# A helical minibinder against a Tessaracoccus flavodoxin-like protein

The target is a flavodoxin-like domain-containing protein from Tessaracoccus, possibly represented here by a single domain. Its site combines several loops with helical segments bearing aromatic, aliphatic and polar side chains. The binder has 76 residues and four helices.

Target sequence: MARILIGWASRAGAASDIAALLADELRALGHDVDVADLRTRPDASSRDLVVLGSGIQAGQWYPEASAWVAANESTLSTTRVALFNVCLNAAQPSKRDESLGYNKAVLSRVDPVALESFAGRYAPDKVTWFKRLFLRTLQQSAQDHVDEKAVRAWGREIVELVPL

Starting binder: QNFDDDFMSKLFDFIEEVDDDDLEAADRAFFEFLRRELNLEDLDDEAYERFRRRLERNPEPFARMVRRYLRRIRRQ

This is the structural model for those sequences.
């Protein structure tokens, strides 16, 4: 049984949905999982695995997630960390390197055992007319769906990287 | 105007990377993106505004292009 923290940052709910899917899968495998919005500044201490995920805006993780990582860098340096983002480009297999690249700033602070990018819902509050139109089109085409099977499979994969 | 796969790929990058903190700057960046990627050297502010109004009024042709692109990349 591993003690796991899953911290998320989201605007449209996709990262929180992914965190919930991961938690459901890992709890079904018998692990002790806490899920938290990173704005609440959850405690990273005494964890066997910390999973951190964020939506992407302007090519970067949300500020509260970056700030949390910076504030907890010391603890995370001695903890197994898995990272994910949720972005539009993750829906395109040919753009996997670009999608993973949006984790770059966080990677300067932590050395994760697993790194992933998922496609998902993207509905920022304040955007220009063209971005709003584009995002509505993605929503209508169901391109904003979270791939539940892929998320659950990744959860099983990352917990296998935790000894015991 | 032909929104081929290369343009659509670059549009996805642009949407993901444009900074929304300054909406006027973001709108100007989109104007310049269109001029550059569609090779529309004569695109001026009035033509851009006409394009905006036309697309906002009837987005379906654009939406069909986006949907067609998404179906194509999912099958690969």
């Amino acid at each position: 049984m591993a003690r796991i923290l899953i911290g998320w940052a989201s605007r449209a709910g996709a990262a929180s949905d992914i965190a919930a899917l991961l938690a459901d899968e890992l709890r079904a495998l018998g692990h002790d999982v806490d899920v938290a919005d990173l704005r609440t500044r959850p405690d990273a201490s005494s964890r066997d695995l910390v999973v951190l995920g964020s939506g992407i805006q302007a090519g970067q993780w949300y500020p509260e997630a970056s700030a949390w990582v910076a504030a907890n860098e010391s603890t995370l340096s001695t903890t197994r960390v898995a990272l994910f983002n949720v972005c539009l480009n993750a829906a395109q297999p040919s753009k996997r390197d670009e999608s993973l690249g949006y984790n770059k700033a966080v990677l300067s602070r932590v050395d994760p055992v697993a790194l992933e990018s998922f496609a998902g819902r993207y509905a920022p509050d304040k955007v220009t007319w063209f971005k709003r139109l584009f995002l509505r089109t993605l929503q209508q085409s169901a391109q904003d769906h979270v791939d539940e099977k892929a998320v659950r499979a990744w959860g099983r994969e990352i917990v296998e990287l935790v000894p015991l | 105007q032909n929104f081929d796969d290369d343009f659509m790929s670059k549009l996805f990058d642009f949407i993901e990377e444009v900074d929304d903190d300054d909406l006027e700057a973001a709108d100007r960046a989109f104007f310049e993106f269109l001029r550059r990627e569609l090779n529309l050297e004569d695109l001026d502010d009035e033509a851009y505004e006409r394009f905006r109004r036309r697309l906002e009024r009837n987005p379906e042709p654009f939406a069909r292009m986006v949907r067609r692109y998404l179906r194509r990349i999912r099958r690969q």

All structures and outcomes described here are computed predictions, and none comes from experiment. Each round makes one or more substitutions in the template, the best binder so far, and is judged against it.

## The binder's first helix and the target's loops

Round 1 changes glutamate 16 to alanine, which our calculations indicate strongly disfavors complex formation. Glu16, in the first helix, lies against the target's Ile56, Cys87, Leu88 and Tyr102. It hydrogen bonds to the backbone of target Leu88 and Asn89, while its own backbone pairs with target Ala58 and Gly59. Alanine only grazes this pocket and loses those bonds, and binder Glu17 parts from target Tyr102. A longer, polar side chain apparently anchors the helix here.

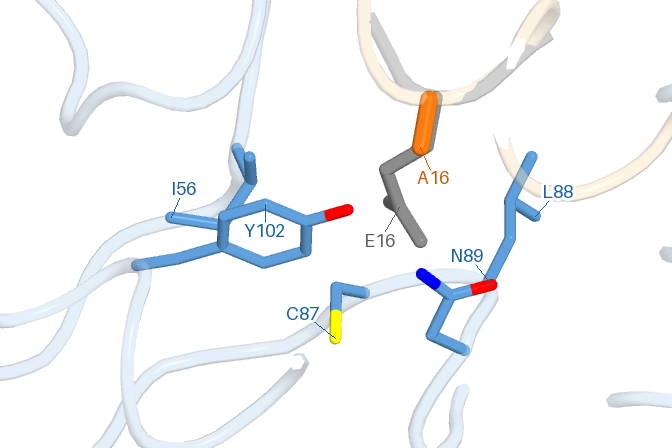
Glutamate 16 to alanine near target Ile56, Leu88, Asn89 and Tyr102, with the old side chain gray, the new one orange and target residues blue. Dashes in these pictures mark polar contacts in a single prediction; the discussion ignores those that don't recur across predictions.

Round 2 combines glutamate 17 to serine, glutamate 56 to aspartate and leucine 70 to tyrosine, a probable impairment. Ser17 gives up the hydrogen bond to target Tyr102, and the shorter Asp56, in the third helix, no longer reaches target Trp129. Tyr70, in the fourth helix, adds contact with target Leu138, but binder Phe12, Phe62 and Tyr69 each lose a partner. The individual effects cannot be separated.

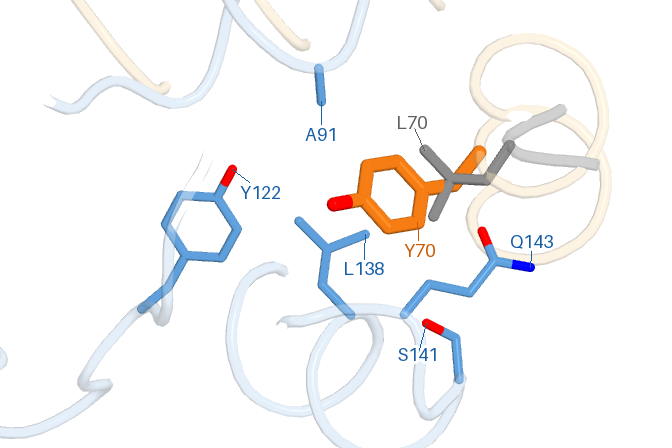
Leucine 70 to tyrosine near target Leu138, Ser141 and Gln143.

In round 3, with phenylalanine 12 to glutamate, the modelled complex seems far more loosely bound. Phe12 rests against the target's Gln92, Phe134 and Leu138, whereas the variant finds no reliable placement. A carboxylate is presumably costly to bury against this largely nonpolar patch.

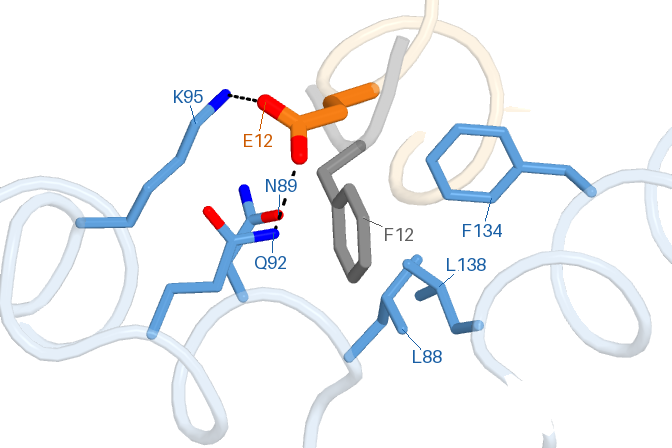
Phenylalanine 12 to glutamate near target Gln92, Phe134 and Leu138.

## The target's surface around Trp129 and Phe134

The arginine 52 to glutamate variant of round 4 is predicted to lose much of its affinity. Arg52, in the third helix, lies against target Trp129, and without it the binder cannot be docked with confidence. Arginine can cover an indole ring and attract its electron-rich face, which the shorter, negative glutamate probably cannot.

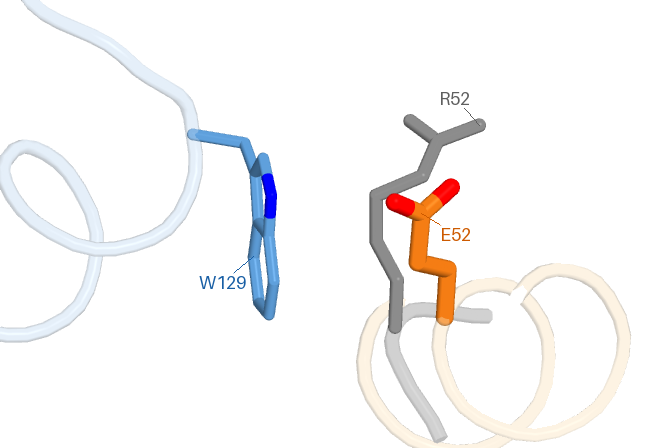
Arginine 52 to glutamate beside target Trp129, with the variant laid onto the template's pose.

In round 5, our calculations indicate that phenylalanine 62 to glutamine strongly disfavors the complex. Phe62, in the fourth helix, meets target Phe134, and the variant has no well-defined binding position. A polar amide likely replaces this aromatic contact poorly and may also loosen the binder's own core.

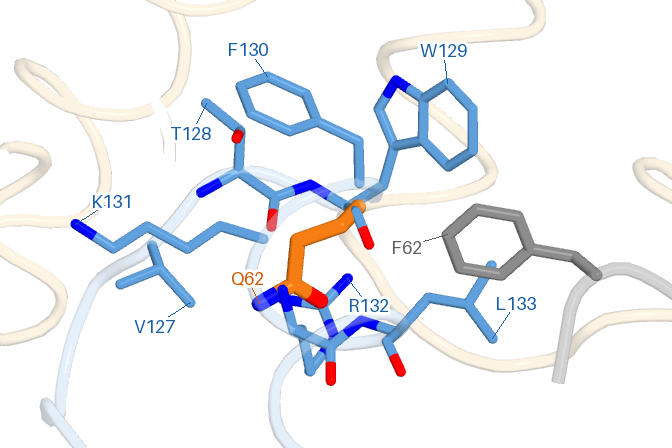
Phenylalanine 62 to glutamine near target Trp129, Phe130 and Leu133, with the variant laid onto the template's pose.

Round 6, leucine 23 to methionine, is a probable wash. Both side chains reach from the second helix to target Val127 and Thr128, although binder Val18 slips away from target Lys131. One flexible hydrophobic residue seems to serve as well as the other, and the template stays unchanged.

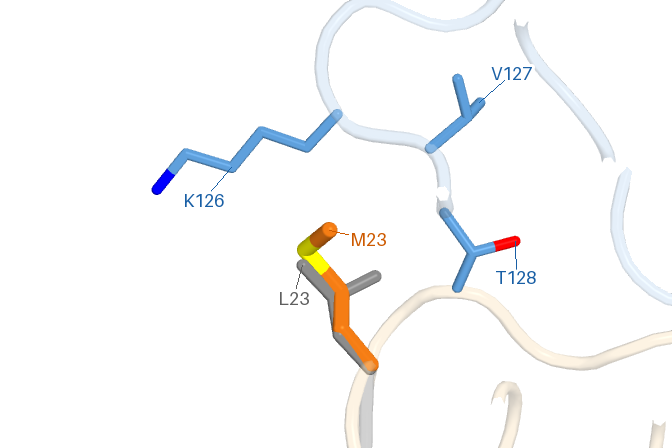
Leucine 23 to methionine beside target Lys126, Val127 and Thr128.

## Binder position 16, the adjoining loop and the helices beyond

In round 7, with glutamate 16 to isoleucine, valine 18 to glutamate and leucine 23 to arginine, the predicted complex seems much looser. No dependable arrangement emerges. Isoleucine cannot make the side-chain hydrogen bonds of Glu16, and charges replace the nonpolar groups that touched target Lys131, Val127 and Thr128. Any of these could contribute.

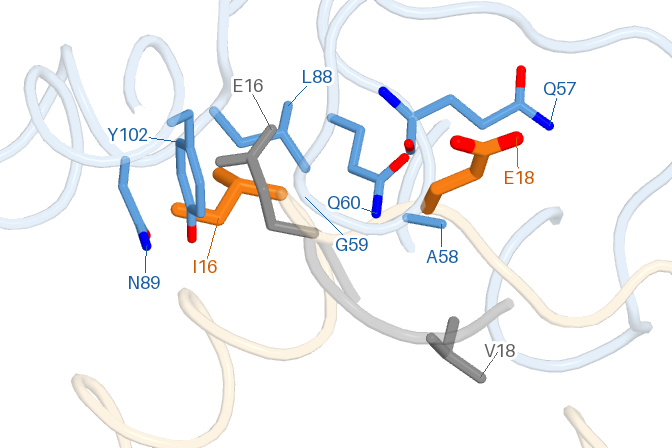
Valine 18 to glutamate and glutamate 16 to isoleucine near target Ala58, Gly59, Leu88 and Tyr102, with the variant laid onto the template's pose.

The round 8 variant, carrying glutamate 16 to glutamine, aspartate 21 to glutamate and leucine 23 to proline, is expected to keep its affinity. Gln16 fills the same pocket, retains the backbone pairing and hydrogen bonds to the main chain of target Ile56 and Leu88. This suggests that shape and hydrogen bonding matter more here than negative charge. Loop position 21 has no lasting target contact in either form, and Pro23 merely brushes target Thr128. These substitutions are not carried forward.

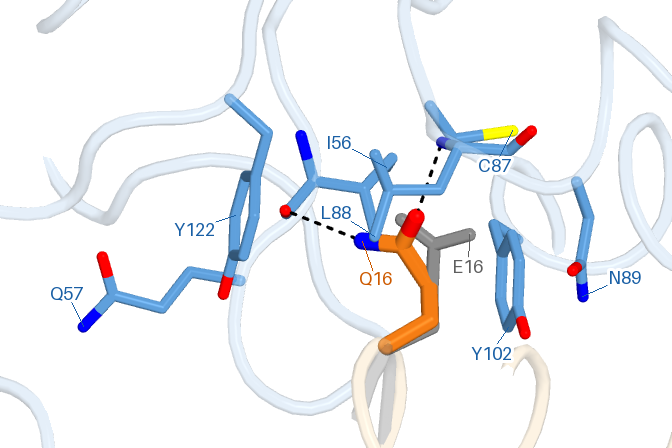
Glutamate 16 to glutamine among target Ile56, Cys87, Leu88 and Tyr102.

For round 9, our calculations indicate that glutamate 16 to arginine strongly disfavors binding. The variant yields no trustworthy complex. Arginine is polar, but it is probably too long for the pocket, and its side chain cannot accept hydrogen bonds from the target's backbone as glutamate and glutamine can.

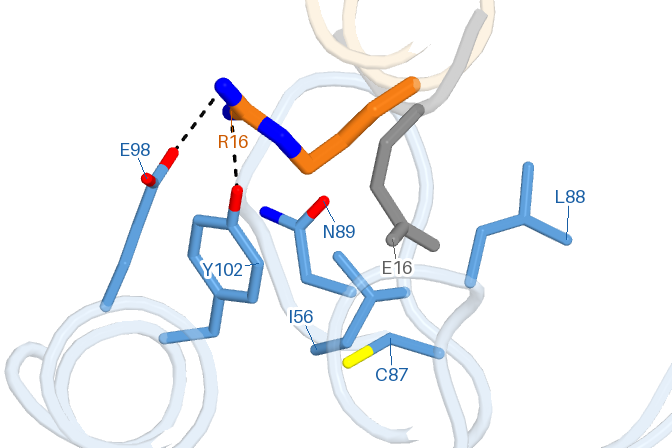
Glutamate 16 to arginine near target Ile56, Leu88, Asn89 and Tyr102.

Round 10 brings together valine 18 to leucine, leucine 55 to methionine and glutamate 56 to leucine, a probable improvement. Loop residue 18 shifts from target Lys131 to Phe130. Met55 preserves the contacts with target Trp129 and Leu133, and Leu56 offers Trp129 a nonpolar neighbor in place of an acid. Better hydrophobic cover of these rings is a plausible cause, though no substitution can be credited alone. All three enter the template.

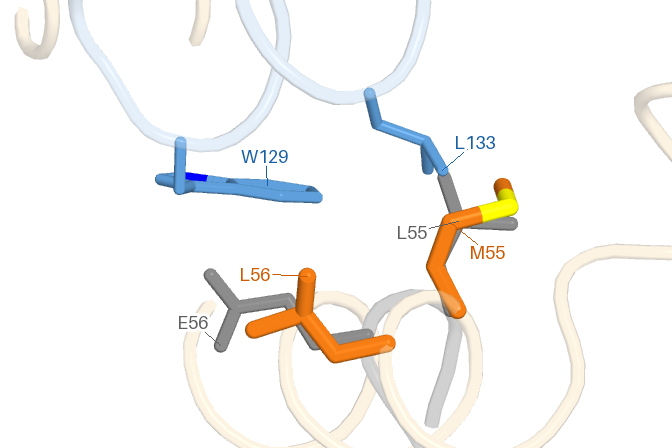
Leucine 55 to methionine and glutamate 56 to leucine beside target Trp129 and Leu133.

In round 11, with glutamate 16 to alanine in the new template, the computed complex seems far more loosely bound. The hydrogen bonds from Glu16 to the backbone of target Leu88 and Asn89 are forfeited, and no convincing placement remains. The revised contacts around target Trp129 evidently do not compensate.

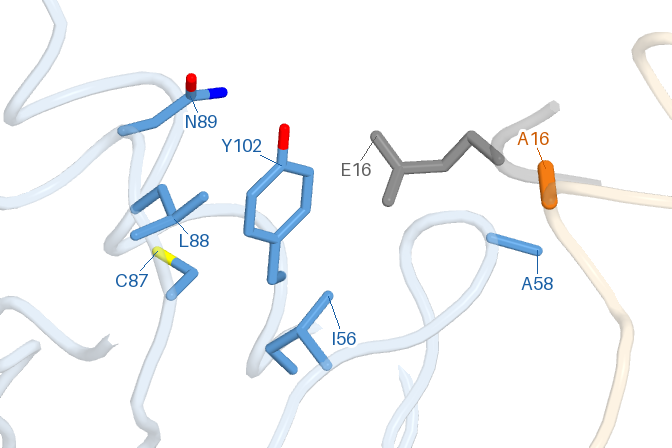
Glutamate 16 to alanine near target Cys87, Leu88, Asn89 and Tyr102.

The round 12 variant, with glutamate 16 to methionine, aspartate 27 to asparagine and leucine 70 to alanine, is predicted to lose affinity sharply. Its position on the target is unresolved. Methionine has the reach of glutamate but lacks its polar tip, which fits the earlier results at position 16. However, Asn27 also alters a hydrogen-bond partner of target Trp129, and Ala70 trims the side chain that met target Gln143.

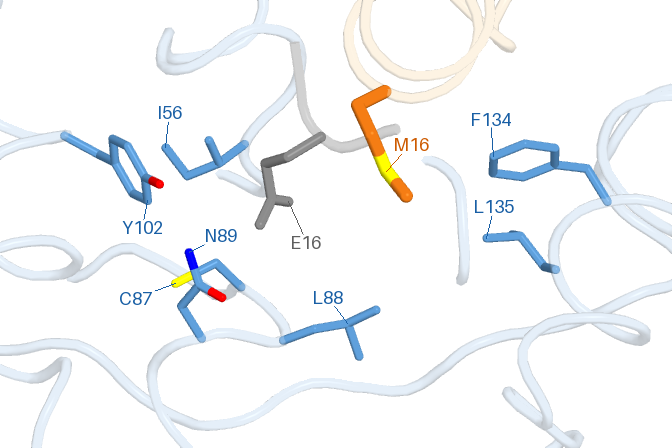
Glutamate 16 to methionine near target Ile56, Leu88, Asn89 and Tyr102.

In round 13, our calculations indicate that leucine 18 to tryptophan, phenylalanine 30 to tryptophan and alanine 63 to tyrosine together strongly disfavor the complex. In the template, Leu18 touches target Phe130, Phe30 meets target Trp129 and Phe130, and Ala63 skims target Thr137. The variant settles nowhere with confidence, perhaps because the larger rings crowd the interface or the binder's core.

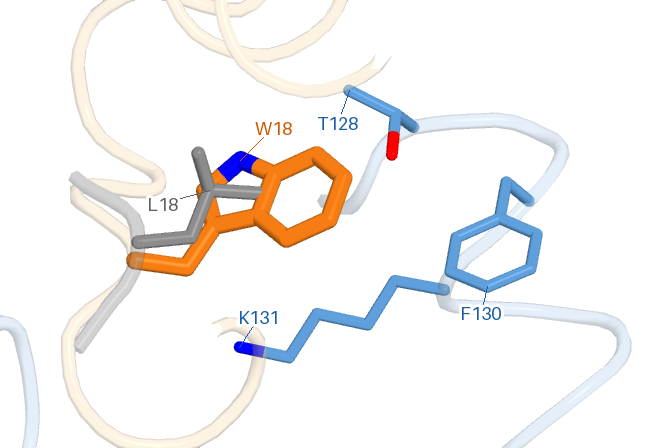
Leucine 18 to tryptophan near target Thr128, Phe130 and Lys131.

## The edges of the interface

Round 14 combines aspartate 13 to asparagine, leucine 18 to valine and isoleucine 73 to leucine, a probable impairment. Asn13 still hydrogen bonds to target Asn89, but the salt bridge with target Lys95 becomes an ordinary hydrogen bond. Val18 returns from target Phe130 to Lys131, while Leu73 stays against target Gln92. The lost charge pair or aromatic contact may outweigh the contacts that binder Glu16 regains with target Ile56 and Ala58.

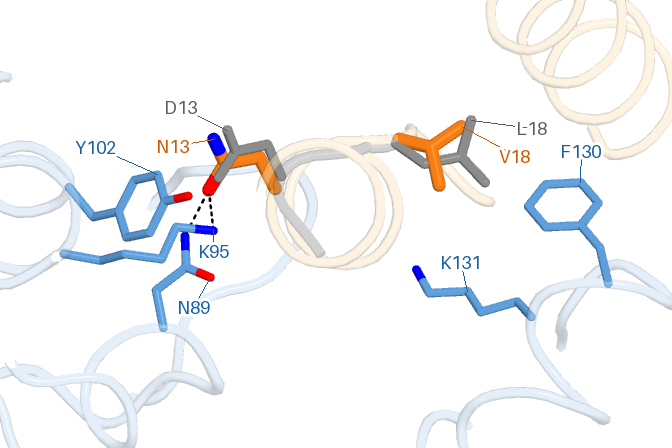
Aspartate 13 to asparagine and leucine 18 to valine near target Asn89, Lys95, Phe130 and Lys131.

In round 15, with leucine 18 to phenylalanine, leucine 23 to methionine and arginine 74 to lysine, the modelled complex seems much more loosely bound. Phe18 leaves target Phe130 and only grazes Ala58 and Lys131. Met23 keeps target Thr128 but loses Lys126 and Val127, and Lys74, like the arginine, scarcely reaches target Gln143. Since Met23 alone was neutral in the earlier template, the ring at position 18 is a reasonable but unproven suspect.

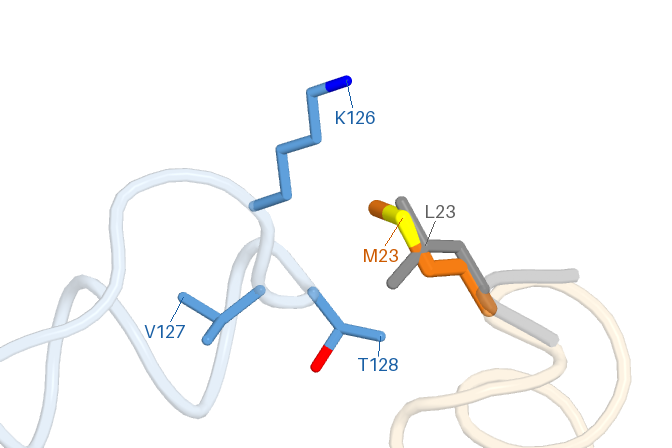
Leucine 23 to methionine beside target Lys126, Val127 and Thr128.

The isoleucine 73 to valine variant of round 16 is predicted to gain affinity, and it becomes the template. The smaller side chain, late in the fourth helix, still meets target Gln92, and binder Glu16 recovers its backbone bond with target Ala58. That bond also returned in round 14, so the contacts do not fully explain the gain.

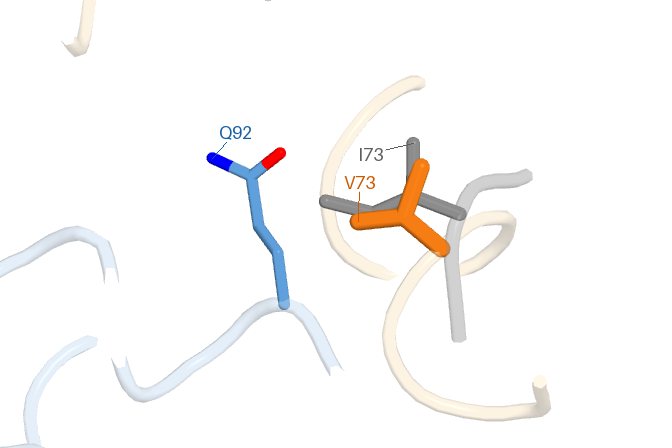
Isoleucine 73 to valine beside target Gln92.

## What the target asks of a binder

The best design carries Leu18, Met55, Leu56 and Val73. It has a confidently modelled interface and is predicted to bind far better than the starting binder.

Final binder: QNFDDDFMSKLFDFIEELDDDDLEAADRAFFEFLRRELNLEDLDDEAYERFRRRMLRNPEPFARMVRRYLRRVRRQ

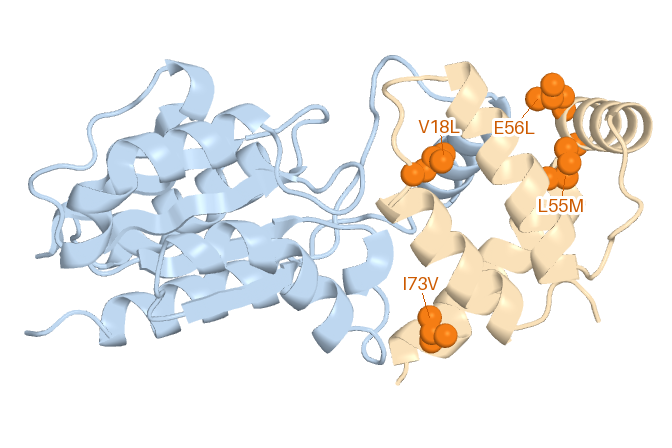
The final complex, with the target pale blue, the binder pale orange and the side chains that differ from the start shown as orange spheres.

The predictions favor glutamate at binder position 16, hydrogen bonded to the target's backbone at Leu88 and Asn89, with glutamine the only tolerated alternative among those tried. They also favor phenylalanines at binder positions 12 and 62 against target Phe134, and Arg52 against target Trp129. Alanine or arginine at 16, glutamate at 12 or 52, and glutamine at 62 are each to be avoided. At the edge, valine at 73 is preferred to isoleucine beside target Gln92.

Evidence from combined substitutions is less certain. It supports Met55 and Leu56 around target Trp129, Asp13 paired with target Lys95, and Glu17 bonded to target Tyr102. Position 18 appears to suit leucine better than an aromatic ring, although its contact with target Phe130 does not persist in the final model, while position 23 is comparatively permissive. Overall, the models favor a precisely fitted polar side chain among the target's loops, together with close, largely nonpolar cover of Trp129, Phe130 and Phe134.